# Engineering a nanobody against an integrating conjugative element protein

The target is an integrating conjugative element protein from Pseudomonadota. The site addressed here combines two helical stretches, a β-strand and neighboring loops.

Target sequence: MLGSRACLALGTDIWIVTDQQHRVHAPSHARVIELDAPTQIETTLSQGLPANPSDAAAEVRDRLGNRAVSQQLTAAYQGVTDAWRIGIAKIPAVVVDQRYVVYGEPDVAHAMARIQAYRETHP

Starting nanobody (VHH) sequence: QLQLVESGGGLVQAGGSMRLSCAASGFAIINWMGWHRQAPGKQRELVAKILDGIGYYDDSVKGRFTISRDNTKNTVYLQMNSLKVEDTAVYYCAAQIDDDDIHPTYWGQGTQVTVSS

Modelled complex:
Amino acid sequence: MLGSRACLALGTDIWIVTDQQHRVHAPSHARVIELDAPTQIETTLSQGLPANPSDAAAEVRDRLGNRAVSQQLTAAYQGVTDAWRIGIAKIPAVVVDQRYVVYGEPDVAHAMARIQAYRETHP
Amino acid sequence: QLQLVESGGGLVQAGGSMRLSCAASGFAIINWMGWHRQAPGKQRELVAKILDGIGYYDDSVKGRFTISRDNTKNTVYLQMNSLKVEDTAVYYCAAQIDDDDIHPTYWGQGTQVTVSS
Repeated sequence: MLGSRACLALGTDIWIVTDQQHRVHAPSHARVIELDAPTQIETTLSQGLPANPSDAAAEVRDRLGNRAVSQQLTAAYQGVTDAWRIGIAKIPAVVVDQRYVVYGEPDVAHAMARIQAYRETHP
Repeated sequence: QLQLVESGGGLVQAGGSMRLSCAASGFAIINWMGWHRQAPGKQRELVAKILDGIGYYDDSVKGRFTISRDNTKNTVYLQMNSLKVEDTAVYYCAAQIDDDDIHPTYWGQGTQVTVSS
């Protein structure tokens, strides 16, 4: 049987939705979604390309054949999709259990404490 | 406390159209309203939301679905055109409120939309 303290700590799903302009200090167990991550990766993939468009397209295709790169890009787009799926309207956002959101609070621990207190009075 | 009441679901042939409605009642500051759907064995996904009069859409429905809101009635609509079998799902109205800067999401009961080929 799993320990009660570990289950409580792991039972809360914490997402932080942000970008480079709205950085926050995330706790280690939180999932960080950076909305600008796909753009950052695509920009990196576009650096140093041949001037010829056909050669450039072929080089990008080769770079995306790298498993680590393709997995990184897939994960980045999945993050954007997940933030969209739960209806995130502003950033930074601290999200608990894909339902309770605090926007615009850079102190993540404070946002989480406020959500916890809210849930206790709104079961 | 916010209550969401949906209407308009049912059976429709592929290529057809359907309009869903959702009325919000209760005292709440509403941040956005929208529609989610859940097909069997899949995650609930946001289909469309309307925020400050601007509609935002999932890529799979863009150009076929239109979200609109009547602020005087706190009612949101989803006009679904050119329906595909892949659009078959339970459609849920959702609203995110602002309650002292906490933004919980409330859900309707869901309405089944079935698109037959």

Residues are numbered sequentially along each chain, without an antibody numbering scheme. Every effect on binding described here, like every structure, is computed by a predictive model rather than measured.

On one side of the site, the target's helical W84 and R85 lead into a loop at G87 to A89, facing the binder's framework, CDR1 and CDR2. On the other, the binder's CDR3 meets the target strand from R99 to Y103 and the helix bearing R114, I115 and Y118. Each design is made from and compared with the current lead, which at first is the starting nanobody.

## Design 1: L51W

The CDR2 edit L51W leaves predicted binding essentially unchanged. Leucine only grazes target A89, and tryptophan does the same despite its much larger surface. The added bulk finds no new partner, and the starting nanobody remains the current lead.

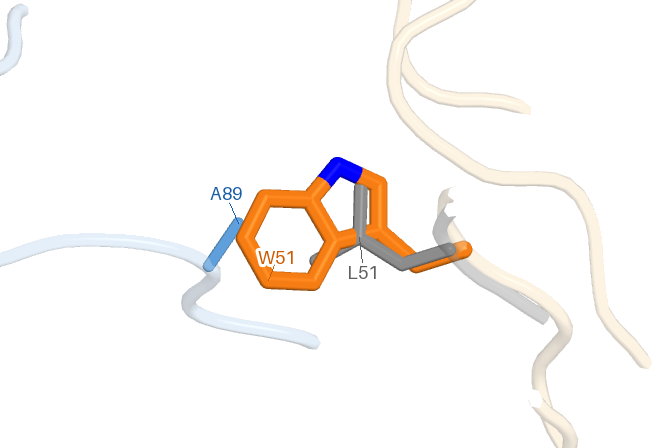
L51W beside target A89, with the old side chain in gray, the new one in orange and the target in blue. Each close-up shows one of several predicted models, with close polar atoms joined by dashes; the text goes by what most predictions agree on, which may be fewer bonds.

## Design 2: P104I and Y106K

Together, the CDR3 edits P104I and Y106K are predicted to strengthen binding. Proline rests against target Y100 and Y118; isoleucine keeps those contacts and also reaches target R99. At binder position 106, a tyrosine that skims target Y118 becomes a lysine close to the like charge of R99.

Since neighboring positive charges usually repel, the broader packing of isoleucine is the likelier source of the gain, although the pair does not isolate it. Both edits are carried forward.

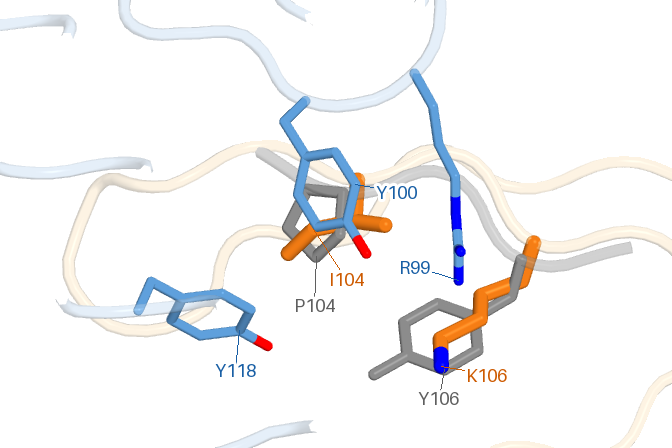
P104I and Y106K with target R99, Y100 and Y118.

## Design 3: D101E and H103W

The design carrying D101E and H103W in CDR3 underperforms in silico. The longer glutamate turns a marginal contact with target R114 into a salt bridge and adds a backbone hydrogen bond. Tryptophan preserves histidine's backbone pairing with target V101 and its packing against V101 and Y103.

Some packing is gained nearby, but binder H36, D100 and T105 lose their hydrogen bonds to target R85, R114 and R99, respectively. The larger side chains may improve one spot while displacing the rest of the interface. Neither edit is kept.

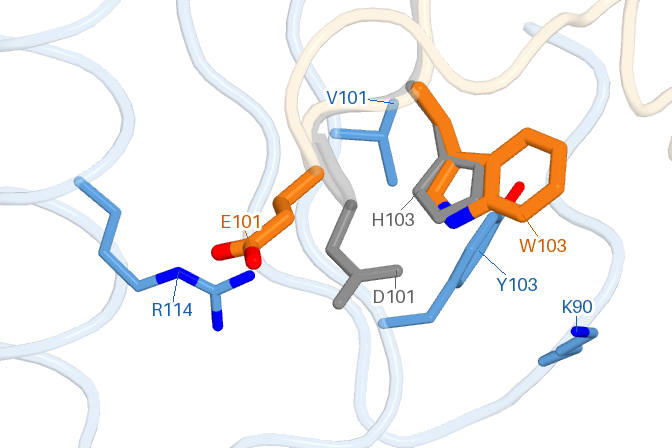
D101E and H103W among target K90, V101, Y103 and R114.

## Design 4: W32F and D99R

Combining W32F in CDR1 with D99R in CDR3 is computed to be strongly unfavorable. Phenylalanine still covers target G87, but it lacks tryptophan's ring NH and loses the hydrogen bond to that residue's backbone. Arginine likewise stays against target Y118 without aspartate's hydrogen bond, and it reverses the charge.

Contacts with target W84 and R85 also fall away. Either edit could be responsible, and the current lead stands.

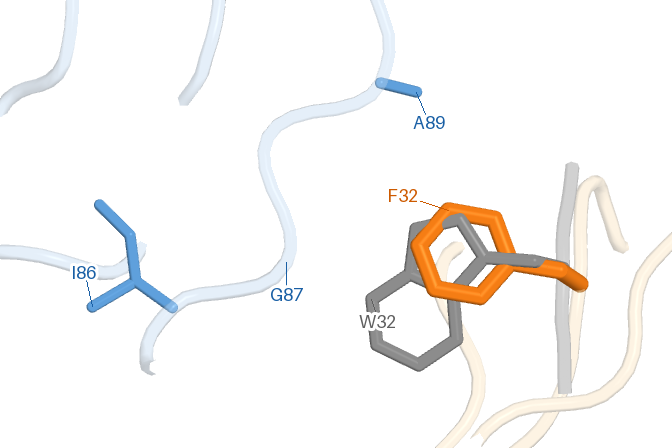
W32F beside target I86, G87 and A89.

## Design 5: D99N

On its own, D99N is predicted to weaken binding greatly. Asparagine retains both the hydrogen bond and the packing with target Y118, and binder W107 even gains a contact with target R99, so the contacts do not explain the result.

Asparagine is nearly the same shape as aspartate but is neutral. A reasonable inference is that a short, negatively charged side chain matters here, perhaps because the site is rich in arginine. The binder keeps D99.

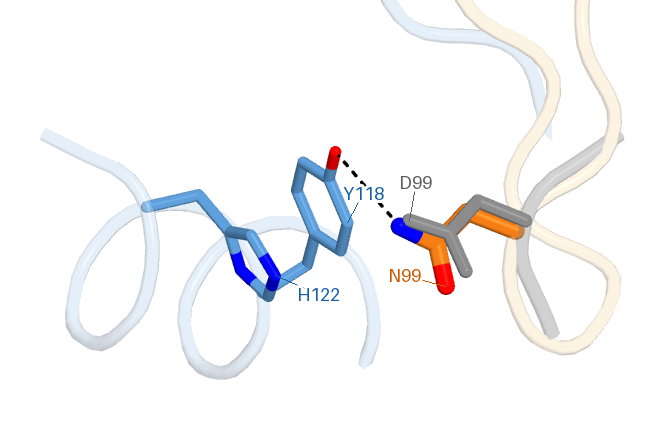
D99N with target Y118 and H122.

## Design 6: Y57K and D58N

The CDR2 pair Y57K and D58N is computed to be unfavorable. Binder position 57 has only slight contact with target W84, whether as tyrosine or lysine. At position 58, asparagine still lies against W84 but loses the hydrogen bond that aspartate makes.

Binder L46 also loses its backbone hydrogen bond to W84, binder Y56 its packing there, and binder W32 its hydrogen bond to target G87. This whole side of the interface appears to loosen, and both edits are dropped.

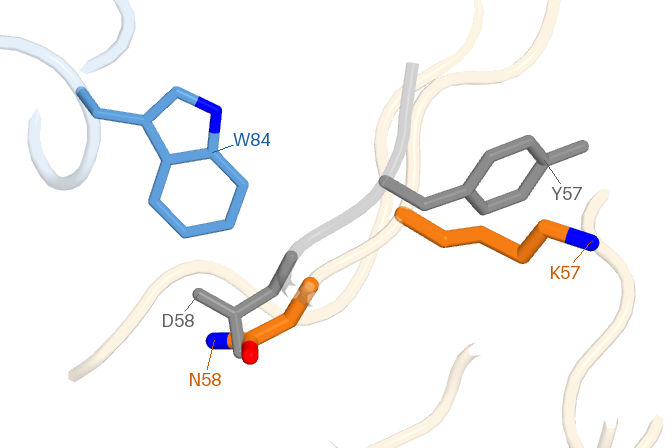
Y57K and D58N around target W84.

## Design 7: I104D and T105Q

With I104D and T105Q in CDR3, the nanobody underperforms the current lead in silico. Aspartate keeps isoleucine's neighbors and adds a salt bridge to target R99 and a hydrogen bond to target Y118. Meanwhile, binder D99 loses its own bond to Y118. Glutamine exchanges threonine's backbone hydrogen bond to target R99 for a bond to the backbone of target I86.

The new polar contacts thus partly replace old ones. Stripping water from a carboxylate to place it among aromatic rings may also cost more than the salt bridge returns. Neither edit is retained.

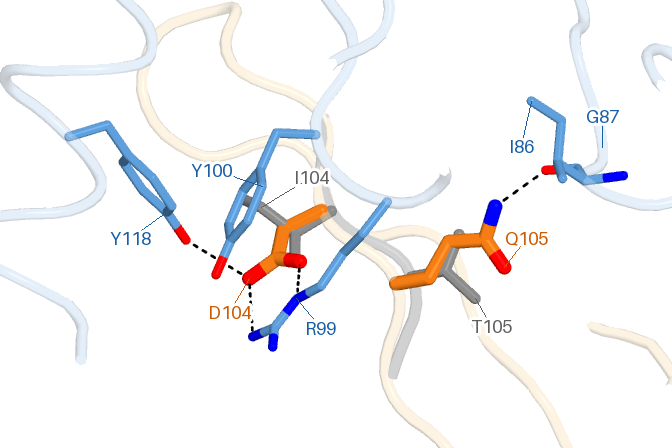
I104D and T105Q with target I86, G87, R99, Y100 and Y118.

## Design 8: D58S and D99Y

D58S in CDR2 and D99Y in CDR3 are together predicted to weaken binding severely. The small serine gives up the hydrogen bond and most of the contact with target W84. Tyrosine lies against target Y118 and H122, but has neither aspartate's charge nor its bond to Y118.

Binder W32 also comes away from target G87, and binder H36 loses its bond to target R85. The added aromatic contact evidently does not offset these losses, and the current lead is unchanged.

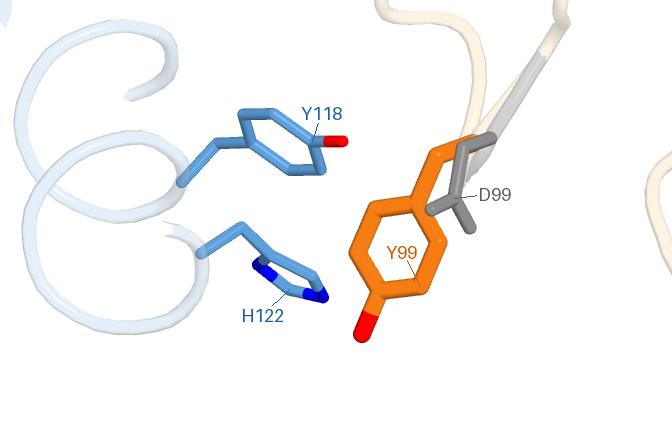
D99Y beside target Y118 and H122.

## Design 9: Y57N

The single CDR2 edit Y57N is computed to be unfavorable. Both side chains merely brush target W84, so direct contacts offer no explanation. Because design 6 also removes this tyrosine and also underperforms, the ring may support the nanobody's own structure around its contacting neighbors. Y57 stays.

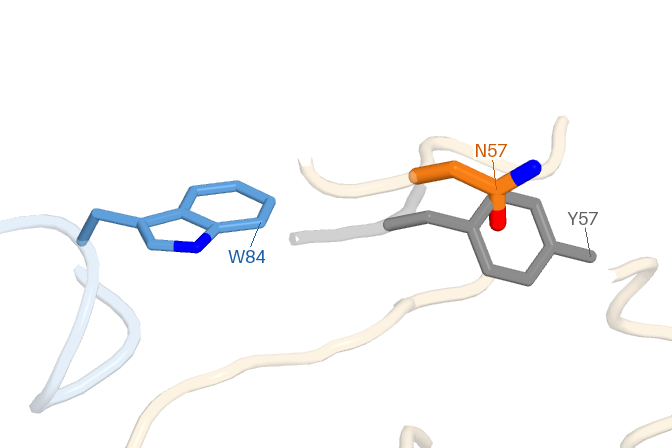
Y57N near target W84.

## Design 10: D99E and I104P

Pairing D99E with I104P in CDR3 gives a design that underperforms by a wide margin in silico. No reliable binding arrangement is predicted, so its contacts cannot be read.

In the current lead, binder D99 and I104 both engage target Y118. Glutamate preserves the charge but carries it one methylene farther out, while proline restores the starting residue. Their effects cannot be separated, and both are set aside.

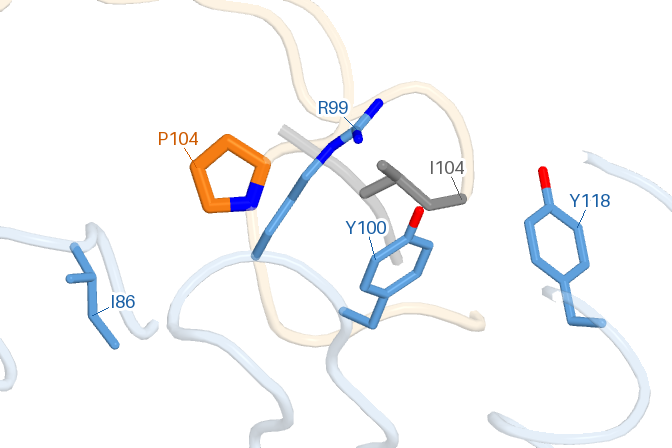
I104P, with the variant laid onto the current lead's pose, beside target I86, R99, Y100 and Y118.

## Design 11: Y56L and I102M

Y56L in CDR2 with I102M in CDR3 is computed to be highly unfavorable. Leucine keeps little of the contact that the tyrosine ring makes with target W84. Methionine retains isoleucine's contacts with target R114, I115 and Y118 and extends to V102.

The backbones of binder L46 and T105 lose their hydrogen bonds to target W84 and R99. Lost aromatic packing is a plausible cause, though the longer, more flexible methionine may contribute. Neither edit goes forward.

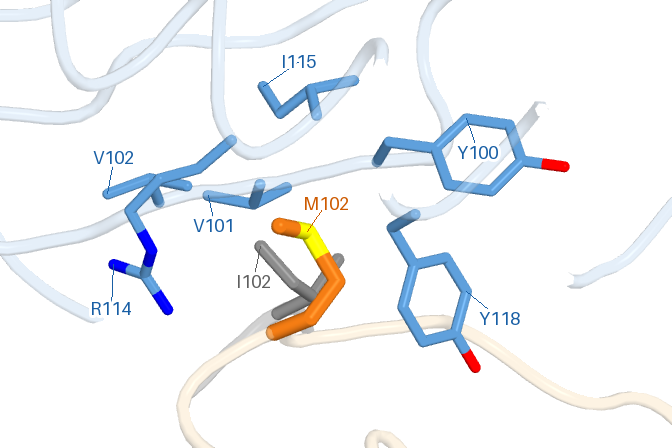
I102M among target Y100, V102, R114, I115 and Y118.

## Design 12: D58V and D101G

The combination of D58V in CDR2 and D101G in CDR3 outperforms the current lead in silico. Valine forgoes the hydrogen bond to target W84 but offers its ring a nonpolar surface. Glycine, like the aspartate before it, has little contact with target V101, V102 and R114.

Nearby, binder I102 reaches target Y100 and binder H103 gains a hydrogen bond to the backbone of target V101, although binder T105 loses its bond to target R99. Glycine may let CDR3 settle differently, and valine may be easier to bury than aspartate, but neither can be credited alone. Both edits enter the current lead.

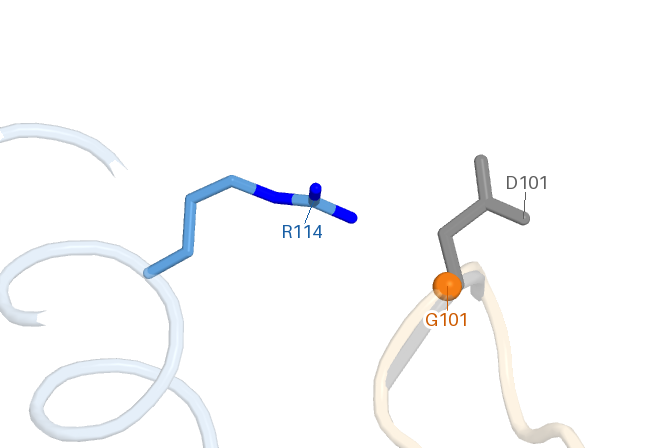
D101G beside target R114.

## Design 13: D100Y and I104P

Introducing D100Y and I104P into CDR3 is predicted to weaken binding sharply. With tyrosine, binder position 100 loses its backbone hydrogen bond to target R114. Proline holds target Y100 and Y118 but no longer reaches target R99.

Binder T105 gains backbone pairing with R99, while binder I102 slips off target Y100. The result is consistent with a preference for isoleucine at position 104, though removing an acidic residue near target R114 could also matter. Both edits are discarded.

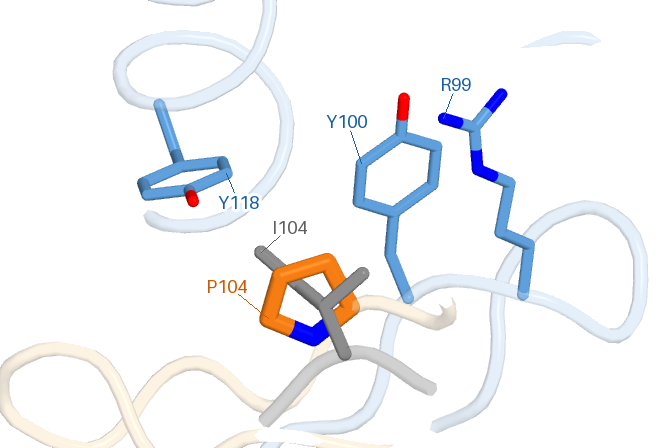
I104P with target R99, Y100 and Y118.

## Design 14: I102V and I104P

When I102V accompanies I104P, the result is computed to be strongly unfavorable. Valine, a carbon shorter than isoleucine, keeps target R114 and Y118 but loses Y100 and I115. Proline again gives up the packing against target R99, and binder Q43 leaves target R85.

New backbone hydrogen bonds from binder T105 to R99 do not rescue the design, which suggests that side-chain packing matters in this part of CDR3. The current lead keeps both isoleucines.

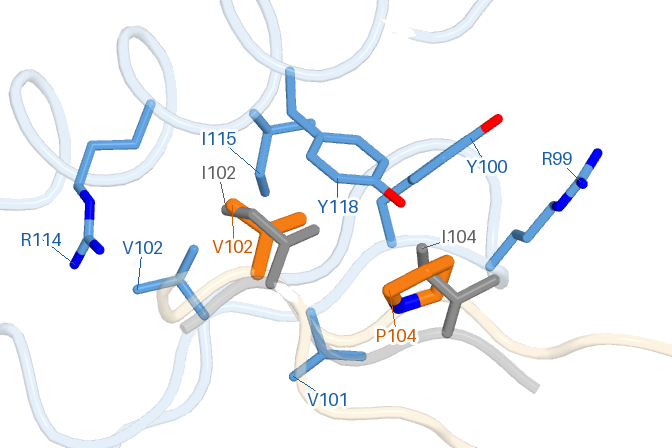
I102V and I104P among target R99, Y100, R114, I115 and Y118.

## Design 15: Q96E and I102V

The CDR3 edits Q96E and I102V are computed to be roughly neutral together. Glutamate reproduces glutamine's hydrogen bond and packing with target Y103. Valine now keeps target Y100 and Y118 while losing R114 and I115. Binder H103 loses its added bond to target V101, but binder K106 is no longer close to the like charge of target R99.

Valine is tolerated in this setting, which points to proline as the larger liability in design 14, unless Q96E is masking a cost. With no gain, neither edit is adopted.

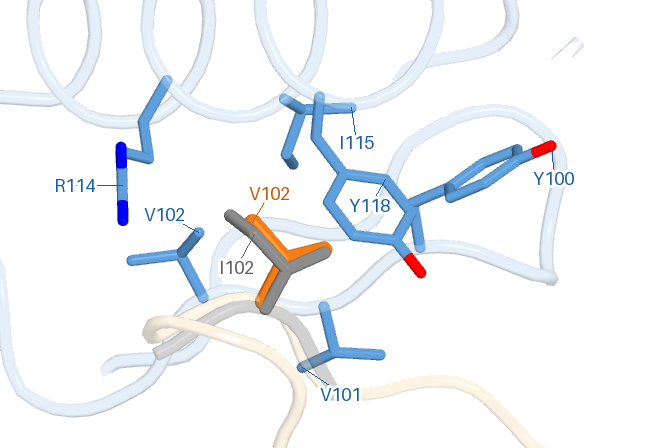
I102V with target Y100, R114, I115 and Y118.

## Design 16: K49Y

The CDR2 edit K49Y underperforms heavily in silico. Lysine lies along target W84 and donates a hydrogen bond to the backbone of target I88; tyrosine keeps only the packing. Binder L46 also loses its bond to W84, and binder I102 its contact with target Y100.

A flexible chain ending in an amine probably reaches the target loop in a way that a rigid ring cannot. K49 is retained.

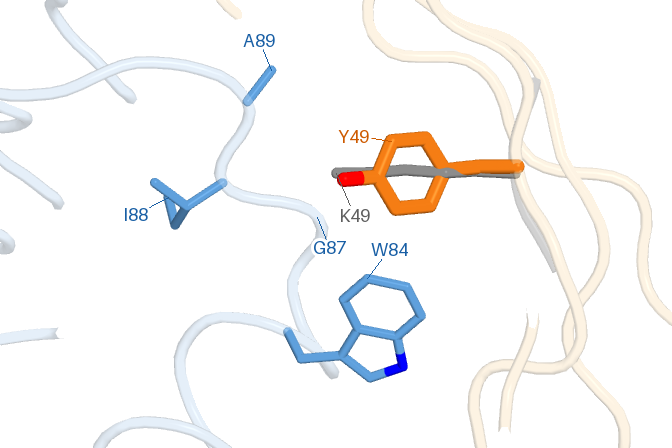
K49Y beside target W84, G87, I88 and A89.

## Design 17: D99N and G101D

D99N and G101D, both in CDR3, are predicted to weaken binding greatly. This time asparagine touches target Y118 without a hydrogen bond, while the restored aspartate at binder position 101 remains peripheral. Binder T105 gains backbone bonds to target R99, but binder Q43 loses its packing against target R85, and binder L46 and K49 lose their bonds to target W84 and I88.

D99N alone carries a large predicted penalty in design 5, so this pair says little about G101D. The current lead stands.

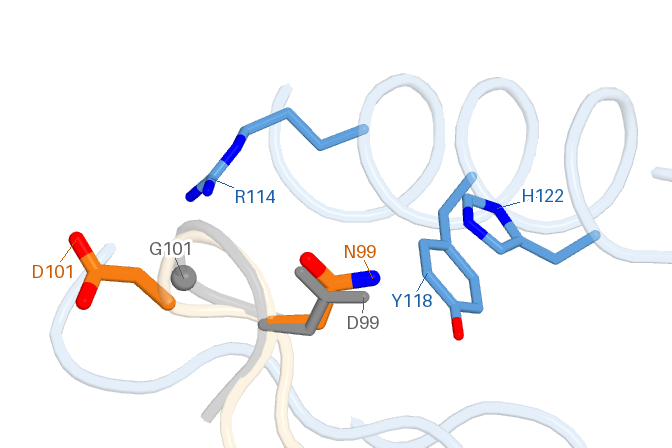
D99N and G101D with target R114, Y118 and H122.

## Design 18: T105L

The CDR3 edit T105L is predicted to strengthen binding. In the current lead, threonine only skims target I86 and R99. Leucine rests against both, and its backbone hydrogen bonds to R99, including a pairing between the main chains. Binder K49 gains a bond to the backbone of target G87, although binder I102 loses target Y100 and binder H103 its added bond to target V101.

The longer nonpolar side chain probably suits the surface formed by I86 and the hydrocarbon portion of R99, and may hold the binder's backbone in register with the strand. T105L is carried forward.

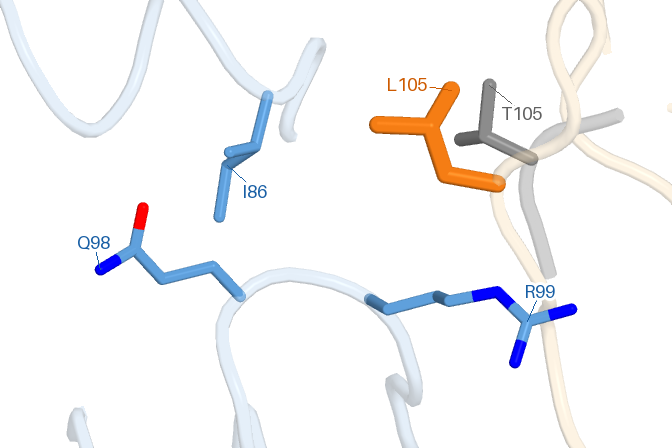
T105L with target I86, Q98 and R99.

## Design 19: I102R

I102R in CDR3 is computed to be severely unfavorable. Isoleucine nestles among target R114, I115 and Y118, whereas the arginine variant cannot be placed on the target with confidence. A long, positive side chain is presumably a poor fit for a largely nonpolar recess beside another arginine, but no contacts are available to confirm this. The edit is not kept.

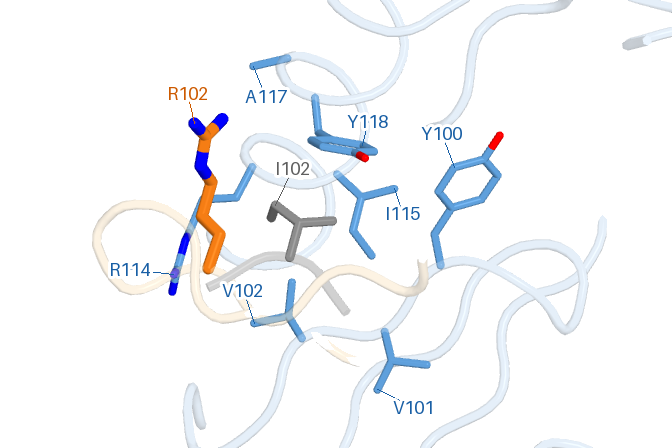
I102R with target Y100, V102, R114, I115 and Y118.

## The best design

Design 18 is the best of the series. It differs from the starting nanobody by D58V, D101G, P104I, T105L and Y106K, far outperforms it in silico, and has a confidently predicted interface.

Final sequence: QLQLVESGGGLVQAGGSMRLSCAASGFAIINWMGWHRQAPGKQRELVAKILDGIGYYVDSVKGRFTISRDNTKNTVYLQMNSLKVEDTAVYYCAAQIDDDGIHILKWGQGTQVTVSS

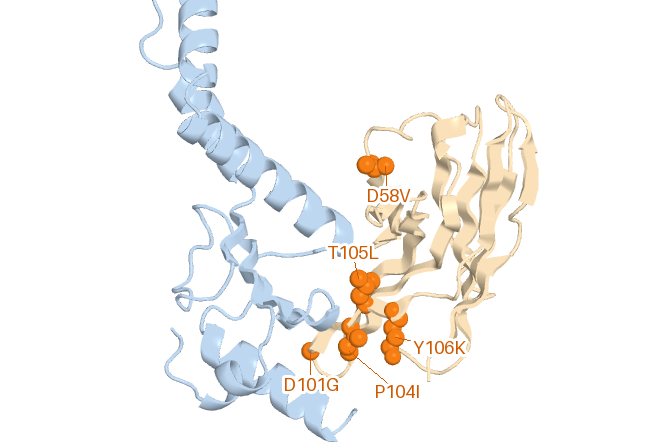
The whole final complex, with the target in pale blue, the binder in pale orange and the side chains that differ from the start as orange spheres.

## What this target wants from a binder

Along the target strand and the helix bearing Y118, the predictions favor a CDR3 that combines backbone pairing with branched nonpolar side chains. Binder H103 and L105 pair with the main chain of target V101 and R99, while binder I102, I104 and L105 cover target I86, R99, Y100, R114, I115 and Y118. Aspartate is strongly preferred at binder position 99, where every design with a substitute is predicted to bind much more weakly. Binder Q96 and the backbone of D100 add hydrogen bonds to target Y103 and R114.

Around target W84 and the following loop, the favored binder offers hydrogen bonds to the target backbone from W32, H36 and K49, and surrounds the tryptophan with L46, Y56 and V58. Binder Y57 is worth keeping despite its slight contact. The support for binder V58 and G101 applies to them as a pair, and K106 has no demonstrated benefit of its own.

The predictions argue against replacing binder D99, putting tyrosine at position 49 or placing arginine at 102. On the evidence of paired edits, they also disfavor proline or aspartate at 104. An added salt bridge or aromatic contact is no assurance of better predicted binding, particularly when existing hydrogen bonds are lost along the way.